The starting design is a 63-residue minibinder with two helices, modelled against the probable GTP-binding protein EngB from Gammaproteobacteria.

Target: MDTPLLNFRKVHFVTSAPDIRHLPNDGGIEIAFAGRSNAGKSSALNALTQQRQLARTSKTPGRTQLINLFELEPGKRLVDLPGYGYAQVPIEMKLKWQAALSEYLQKRESLKALVLLMDIRHPLKDLDLQMLEWASNSDLNILVLLTKADKLNPGPRKTVVQQVRKATMVFGDSVRVEAFSSLKGTGVDEVTRILSDWYQPEDTPDEISEAE

Starting design: RFIPSRKEMKLLLLVDEFQDFVEEVADDIEEDGGDIDDEKIEKYMKRLEKILEEFIEFIRELQ

Here is the predicted structure of the unmutated complex.
């Protein structure tokens, strides 16, 4: 069955939280966005939602990274997770952020999928692999989004996509890999389709077929 | 549960930060045709100093 597309332009901010204990109601379906601080997560979210200020990241050193919760429709939430691998804060703060990421991925019951962003020129770094391992062990749907795809010509781009697809098979058959460019709009429609499908309730009642 | 220990995670974060630095420099060289201005060089040096301080601190904690 074809899934109706969600309108990501309707997304609105709900709250920010330092950890899972400060998030509201764990009902419905959440899809989370994560990635290295320089993987272009905010630009990707802006491209998907067409809202310039939705997922701003702080560029001020020392600011606390928060889980940002947004709502698309009642019961369907988009979650902007703290970036990792950012070098402008003390290591102890990074440890706290990694612990919060791990806890959210493993304990948030409404979380159904992770969109993990990676620069197409430097995919599958060790922290990315750690995130994939946590997501796989939590039985999440996984979309790897290879960002800044405009930096590669079409041939090399396809090669990297194929290589990442092969390398991520160890995390499950359901892992999706798509090239993405906020600048060119590459991949926006496909990501919209994938996410719209994942926001469907798991147990949609089957229609009874009737003979005419 | 595949949670690394605190020391293992700290080391992973330090190594990752250095790798990210190297990749940033390499990407800048590629994009700028190899011409890096003095302002960027100063930012690189300050970032590298910070990374090295964190590694030294980590090593001292192993004692």
């Amino acid at each position: 069955m074809d899934t109706p597309l969600l309108n990501f332009r309707k997304v609105h901010f709900v709250t920010s939280a330092p950890d899972i204990r400060h998030l509201p109601n764990d009902g419905g379906i959440e899809i989370a966005f994560a990635g290295r601080s320089n993987a272009g997560k905010s630009s990707a979210l802006n491209a998907l939602t067409q809202q310039r200020q939705l997922a701003r990241t702080s560029k001020t050193p020392g600011r606390t990274q928060l889980i940002n919760l947004f709502e698309l429709e009642p019961g369907k939430r988009l979650v902007d997770l703290p970036g990792y691998g950012y070098a402008q804060v003390p290591i102890e703060m990074k440890l706290k952020w990694q612990a919060a990421l791990s806890e959210y991925l493993q304990k948030r019951e409404s979380l159904k999928a992770l969109v993990l962003l990676m620069d197409i020129r430097h995919p599958l770094k060790d922290l990315d692999l750690q995130m994939l391992e946590w997501a796989s062990n939590s039985d999440l749907n996984i979309l790897v989004l290879l960002t800044k795809a405009d930096k590669l010509n079409p041939g090399p781009r396809k090669t990297v996509v194929q290589q990442v697809r092969k390398a991520t098979m160890v995390f499950g058959d359901s892992v999706r890999v798509e090239a993405f460019s906020s600048l060119k709009g590459t991949g926006v429609d496909e990501v919209t389709r994938i996410l719209s499908d994942w926001y469907q309730p798991e147990d949609t009642p089957d229609e009874i077929s009737e003979a005419e | 549960r595949f949670i690394p220990s605190r020391k293992e995670m700290k080391l992973l974060l330090l190594v990752d930060e250095f790798q990210d630095f190297v990749e940033e420099v390499a990407d800048d060289i590629e994009e700028d045709g190899g011409d890096i201005d003095d302002e960027k060089i100063e930012k690189y040096m300050k970032r590298l100093e910070k990374i090295l301080e964190e590694f030294i601190e980590f090593i001292r904690e192993l004692q």

The binder's first helix makes most of the contact. Its M9, L12 and L13 sit on a largely hydrophobic patch around target I91, L95 and L127, while its acidic D16, E17, D20, E23, D27 and E31 face target arginines and lysines. All structures and effects on binding here are computational calls from a prediction model, not measurements.

Is the D16W+E31D candidate predicted to be a poorer binder than the starting design?

Result: Yes, poorer. Tryptophan cannot keep D16's salt bridge to target R36, and D31 has less reach toward target R121 and K151. The candidate cannot be placed reliably, and either change could be responsible. The start remains the running best.

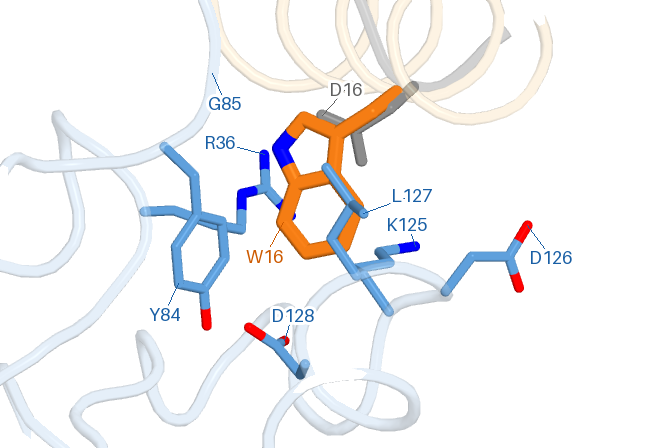
D16W near target R36 and L127, with the old side chain gray, the new one orange and target residues blue. Dashes in these pictures mark polar contacts in a single prediction; only those that persist from model to model count as bonds in the text.

What is the expected affinity change for F2H+E17M?

Result: None to speak of. F2 lies against target E133 and N137, whereas H2 only grazes E133. M17 trades a salt bridge with target K94 for packing, and binder E54 gains contact with target I91. The original contacts seem replaceable, but neither change is kept.

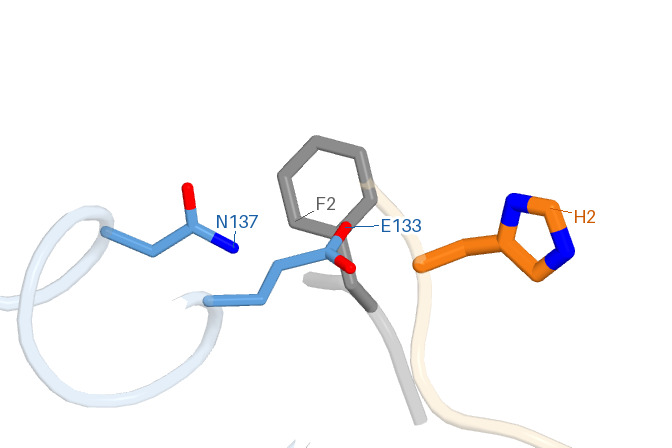
F2H beside target E133 and N137.

Would D16Q+E17I be expected to bind better or worse than the running best?

Result: Worse. The changes remove the charges that pair with target R36 and K94, and no dependable pose emerges. Since the candidate with an uncharged M17 holds level, suspicion falls on losing D16 or on isoleucine's branched shape.

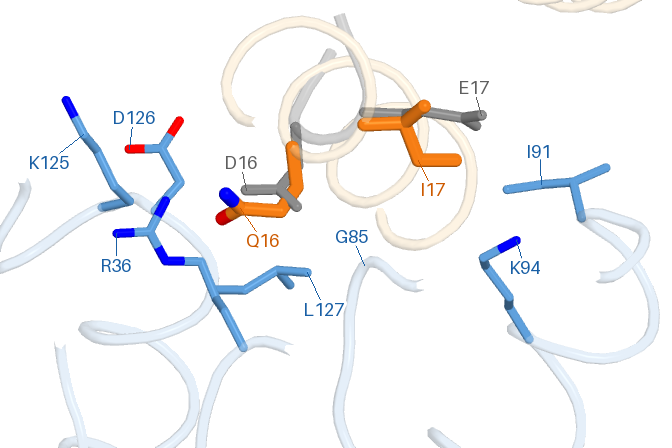
D16Q+E17I among target R36, K94 and L127.

If I3F+M9K+D16E were made, would you predict a stronger or weaker binder?

Result: Much weaker. I3 hardly meets the target, but M9 rests on target L95, Q98 and W134, where a charge may be costly. E16 keeps its charge yet may be too long to fit beside target R36. With the pose uncertain, these remain inferences.

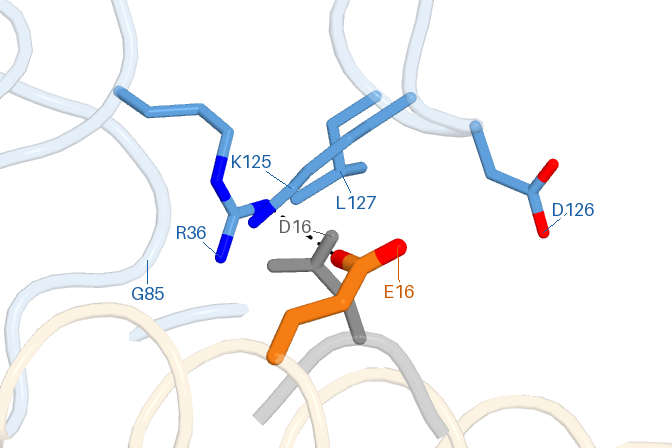
D16E near target R36 and L127.

Does I3V+K10D+L12Y show enhanced predicted affinity over the running best?

Result: No, greatly diminished. K10 pairs with target E92, so aspartate probably turns attraction into repulsion. Tyrosine may also crowd L12's place against target D126 and L127. There is no trustworthy pose to check either idea.

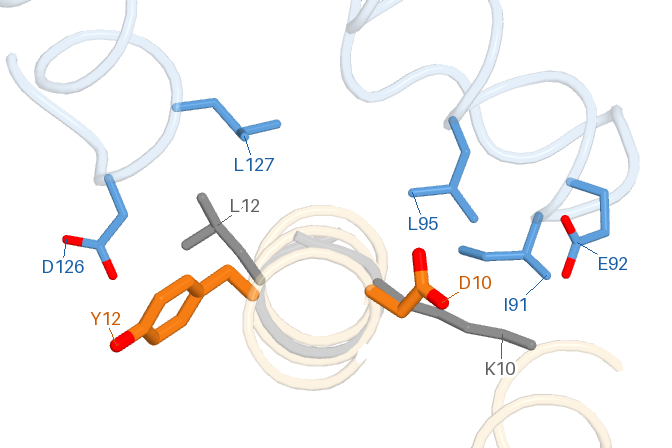
L12Y+K10D laid onto the earlier design's pose, near target E92, D126 and L127.

Categorise the prediction for R6E+E17K+E31D: affinity-enhancing, affinity-reducing or affinity-neutral?

Result: Affinity-reducing. R6 and E17 form salt bridges with target E92 and K94 respectively, and reversing them would bring like charges together. E31D also shortens a bridging side chain. Repulsion is plausible, though the binder's placement is unresolved.

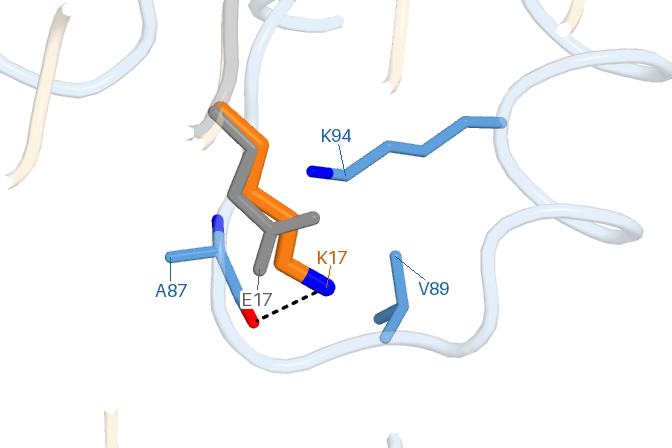
E17K beside target A87, V89 and K94.

Is R1G+L12H+E17L modelled as a poorer binder than the running best?

Result: Yes, far poorer. R1 only brushes the target, while L17 gives up the charge facing target K94 and H12 brings a polar ring toward target L127. No clear pose forms. Another poor candidate altered at position 12 suggests that leucine matters there.

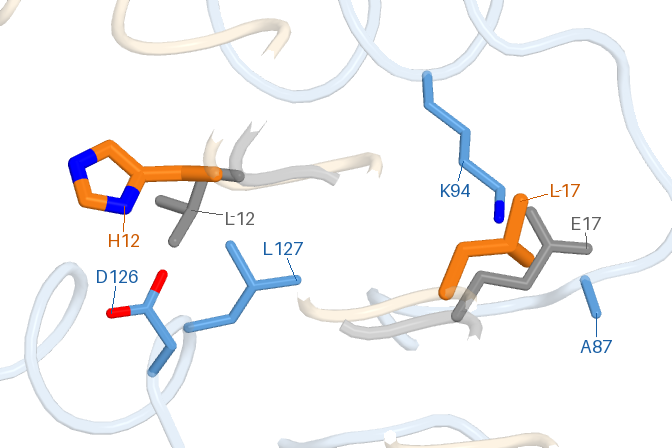
L12H+E17L near target K94, D126 and L127.

What is the expected affinity change for L12V+L13Y?

Result: A large decrease. L13 nestles among target I91, K94, L95, Q98 and L127, a space that may be too tight for tyrosine. Valine at 12 is shorter than leucine and less suited to a helix. The model cannot settle on a placement, suggesting that shape matters on this patch.

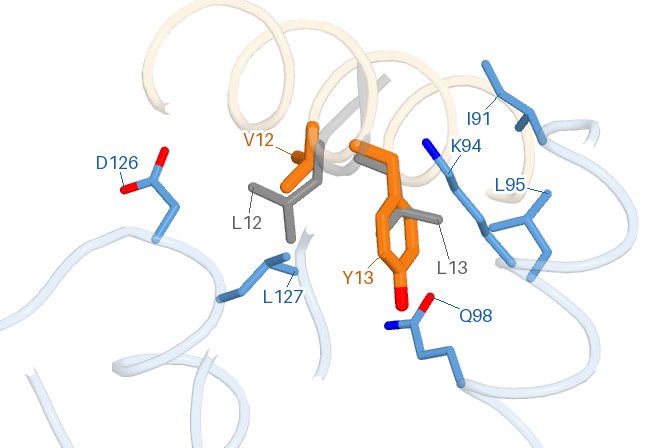
L13Y+L12V among target I91, L95, Q98 and L127.

Would K10R+L13G+E17A be expected to bind better or worse than the running best?

Result: Far worse. Arginine preserves the charge facing target E92, but alanine cannot bridge to target K94. Glycine removes L13's whole side chain, probably leaving a gap and loosening the helix, although no reliable structure shows this.

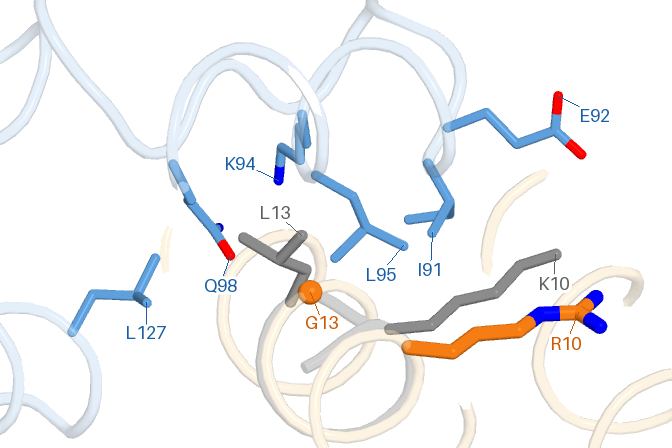
L13G+K10R near target I91, E92 and L95.

If L13R+D16A+D20P were made, would you predict a stronger or weaker binder?

Result: Much weaker. Arginine brings charge into L13's hydrophobic seat, both acids that pair with target R36 disappear, and proline tends to break a helix. Any of these could explain why the binder finds no convincing position.

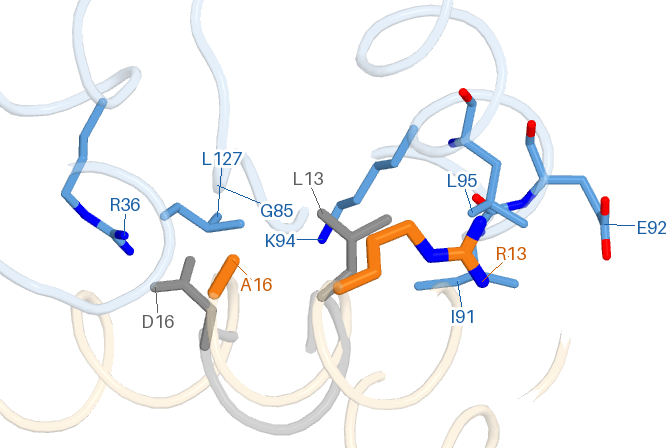
L13R+D16A laid onto the earlier design's pose, near target R36, K94, L95 and L127.

Does P4I+L13I+M45T show enhanced predicted affinity over the running best?

Result: No, comparable. I13 holds on to target I91, K94, L95 and Q98 but loses L127. I4 only skims target Q130, where proline packed, and position 45 makes no lasting contact. Binder D20 and R47 gain contacts with target K125 and Y86 respectively. Isoleucine seems an adequate substitute at 13, but nothing is carried forward.

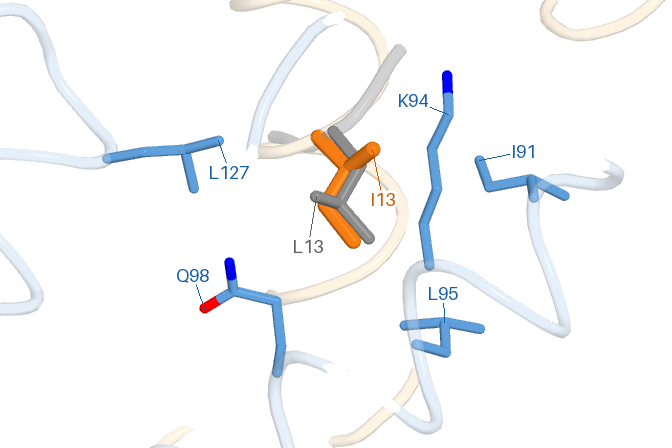
L13I among target I91, K94, L95, Q98 and L127.

Categorise the prediction for L13I+E57D: affinity-enhancing, affinity-reducing or affinity-neutral?

Result: Affinity-neutral. I13 again keeps leucine's partners except target L127, and neither acid at 57 steadily engages the target. Added contacts with target K125 and H122 bring no evident benefit. The start is still the running best.

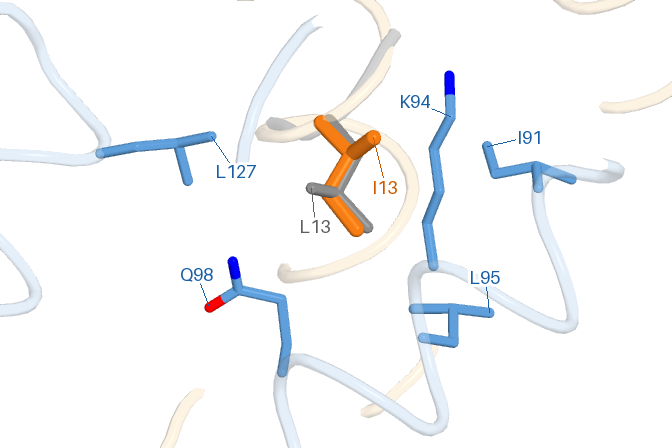
L13I with target I91, K94, L95, Q98 and L127 around it.

Is K10Y+E17K predicted to be a poorer binder than the running best?

Result: Yes, poorer. Tyrosine gives up the salt bridge to target E92, and K17 would face the like-charged target K94. The pose is uncertain, but both candidates containing E17K lose ground, which fits repulsion there.

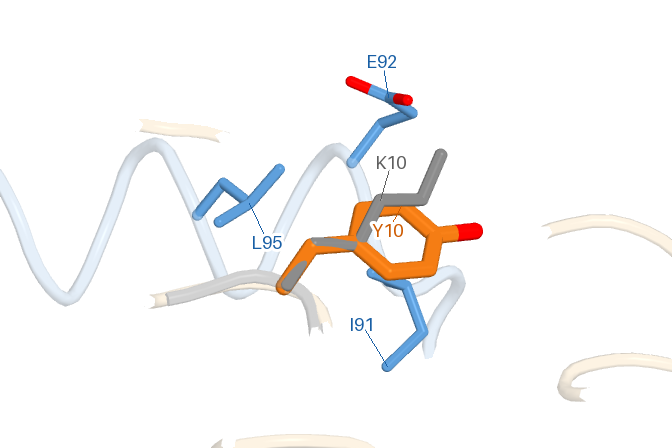
K10Y beside target I91, E92 and L95.

What is the expected affinity change for K10Y+Q19S+D20Q?

Result: An increase, and all three changes enter the running best. Y10 keeps lysine's packing against target I91 and L95 without the salt bridge, and S19, like Q19, makes only glancing contact. Q20 exchanges a salt bridge with target R36 for packing against R36, N38 and Y86, while retaining the hydrogen bond to N38.

Binder E23 now pairs with target R36, perhaps compensating, while binder M9 and L14 lose contact with target W134 and I91 respectively. No single change can take the credit, but Y10's presence here points to E17K as the previous candidate's likelier problem.

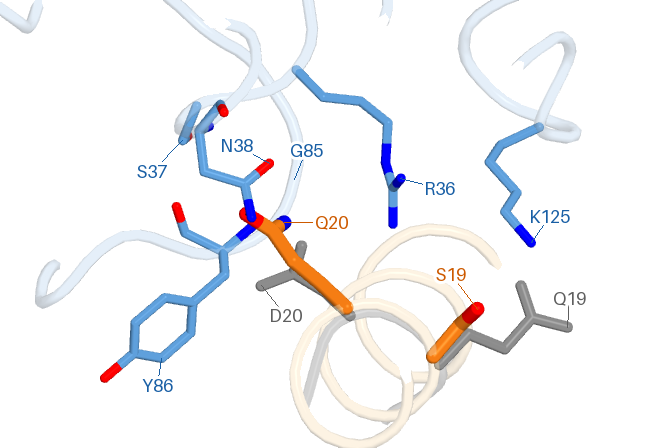
D20Q+Q19S near target R36, N38, Y86 and K125.

Would P4T+M9Y+E23S be expected to bind better or worse than the new running best?

Result: Worse, so the candidate is dropped. T4 loses proline's light touch on target Q130. Y9 meets target L95 and Q98 as methionine does, but binder L13 loses Q98, possibly through crowding. S23 replaces salt bridges to target R36 and K125 with hydrogen bonds to H122 and K125. The contacts do not single out a cause.

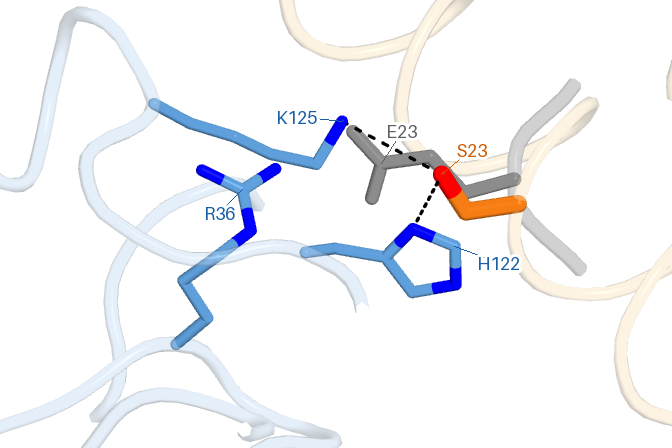
E23S beside target R36, H122 and K125.

If E23S+K50F were made, would you predict a stronger or weaker binder than the running best?

Result: Much stronger, and both changes are kept. On the second helix, K50 scarcely reaches target Q88, whereas F50 lies against both Y86 and Q88, plausibly because one aromatic ring packs well against another. S23 again exchanges its predecessor's salt bridges for hydrogen bonds to target H122 and K125.

Binder S19 gains a hydrogen bond to target K125, D16 gains one to the backbone of target L127, and L12 reaches target Q130. Meanwhile Y10 loses target L95, and Q20 loses its bond to target N38. Since E23S also appears in a poorer candidate, F50 is a tempting explanation, but neither change is tested alone.

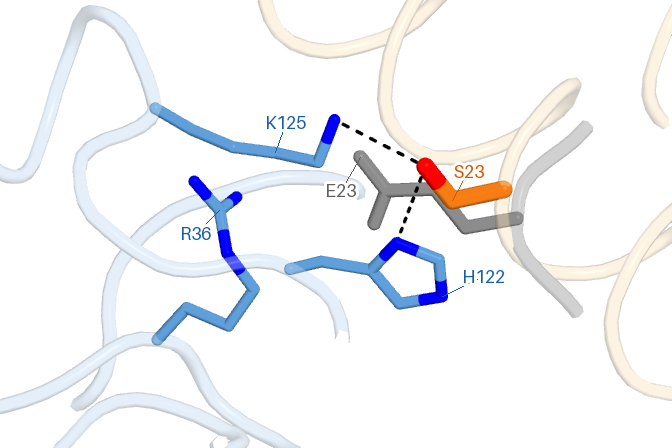
E23S with target R36, H122 and K125 nearby.

The overall best design is this last candidate, carrying K10Y+Q19S+D20Q+E23S+K50F. It is predicted to bind far better than the start, with a confidently modelled interface.

Final design: RFIPSRKEMYLLLLVDEFSQFVSEVADDIEEDGGDIDDEKIEKYMKRLEFILEEFIEFIRELQ

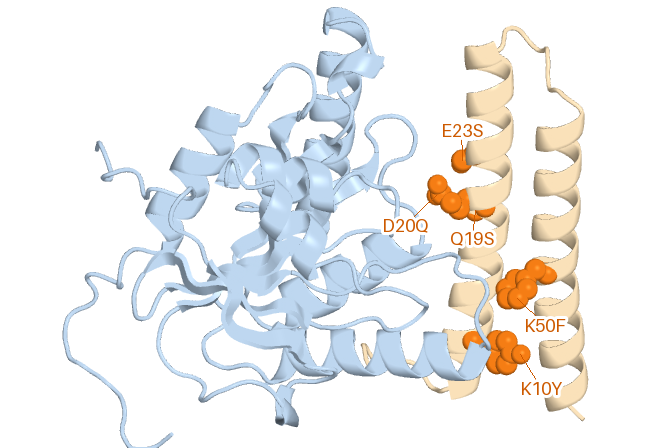
The final complex, with the target pale blue, the binder pale orange and side chains that differ from the start as orange spheres.

For this target, the predictions favor a helix with medium-sized aliphatic side chains against target L95, Q98 and L127: methionine at binder position 9, leucine at 12, and leucine or isoleucine at 13. Beside them, they favor D16 paired with target R36. Every candidate replacing it fares worse, though always with other changes. The best design also keeps R6 against target E92, E17 against target K94, and D27 and E31 against target R121, although methionine appears tolerable at 17.

The favored combination adds neutral polar side chains at 19, 20 and 23, hydrogen-bonding around target R36, H122 and K125. It also places aromatic rings at 10, against target I91, and at 50, where the second helix meets target Y86 and Q88.

The predictions argue against charges, bulky rings or much smaller side chains at 9, 12 and 13, glycine or proline within the contact helix, and charge reversals facing target E92 or K94. Because the changes come in groups, these preferences are better supported as combinations than as rules for single residues.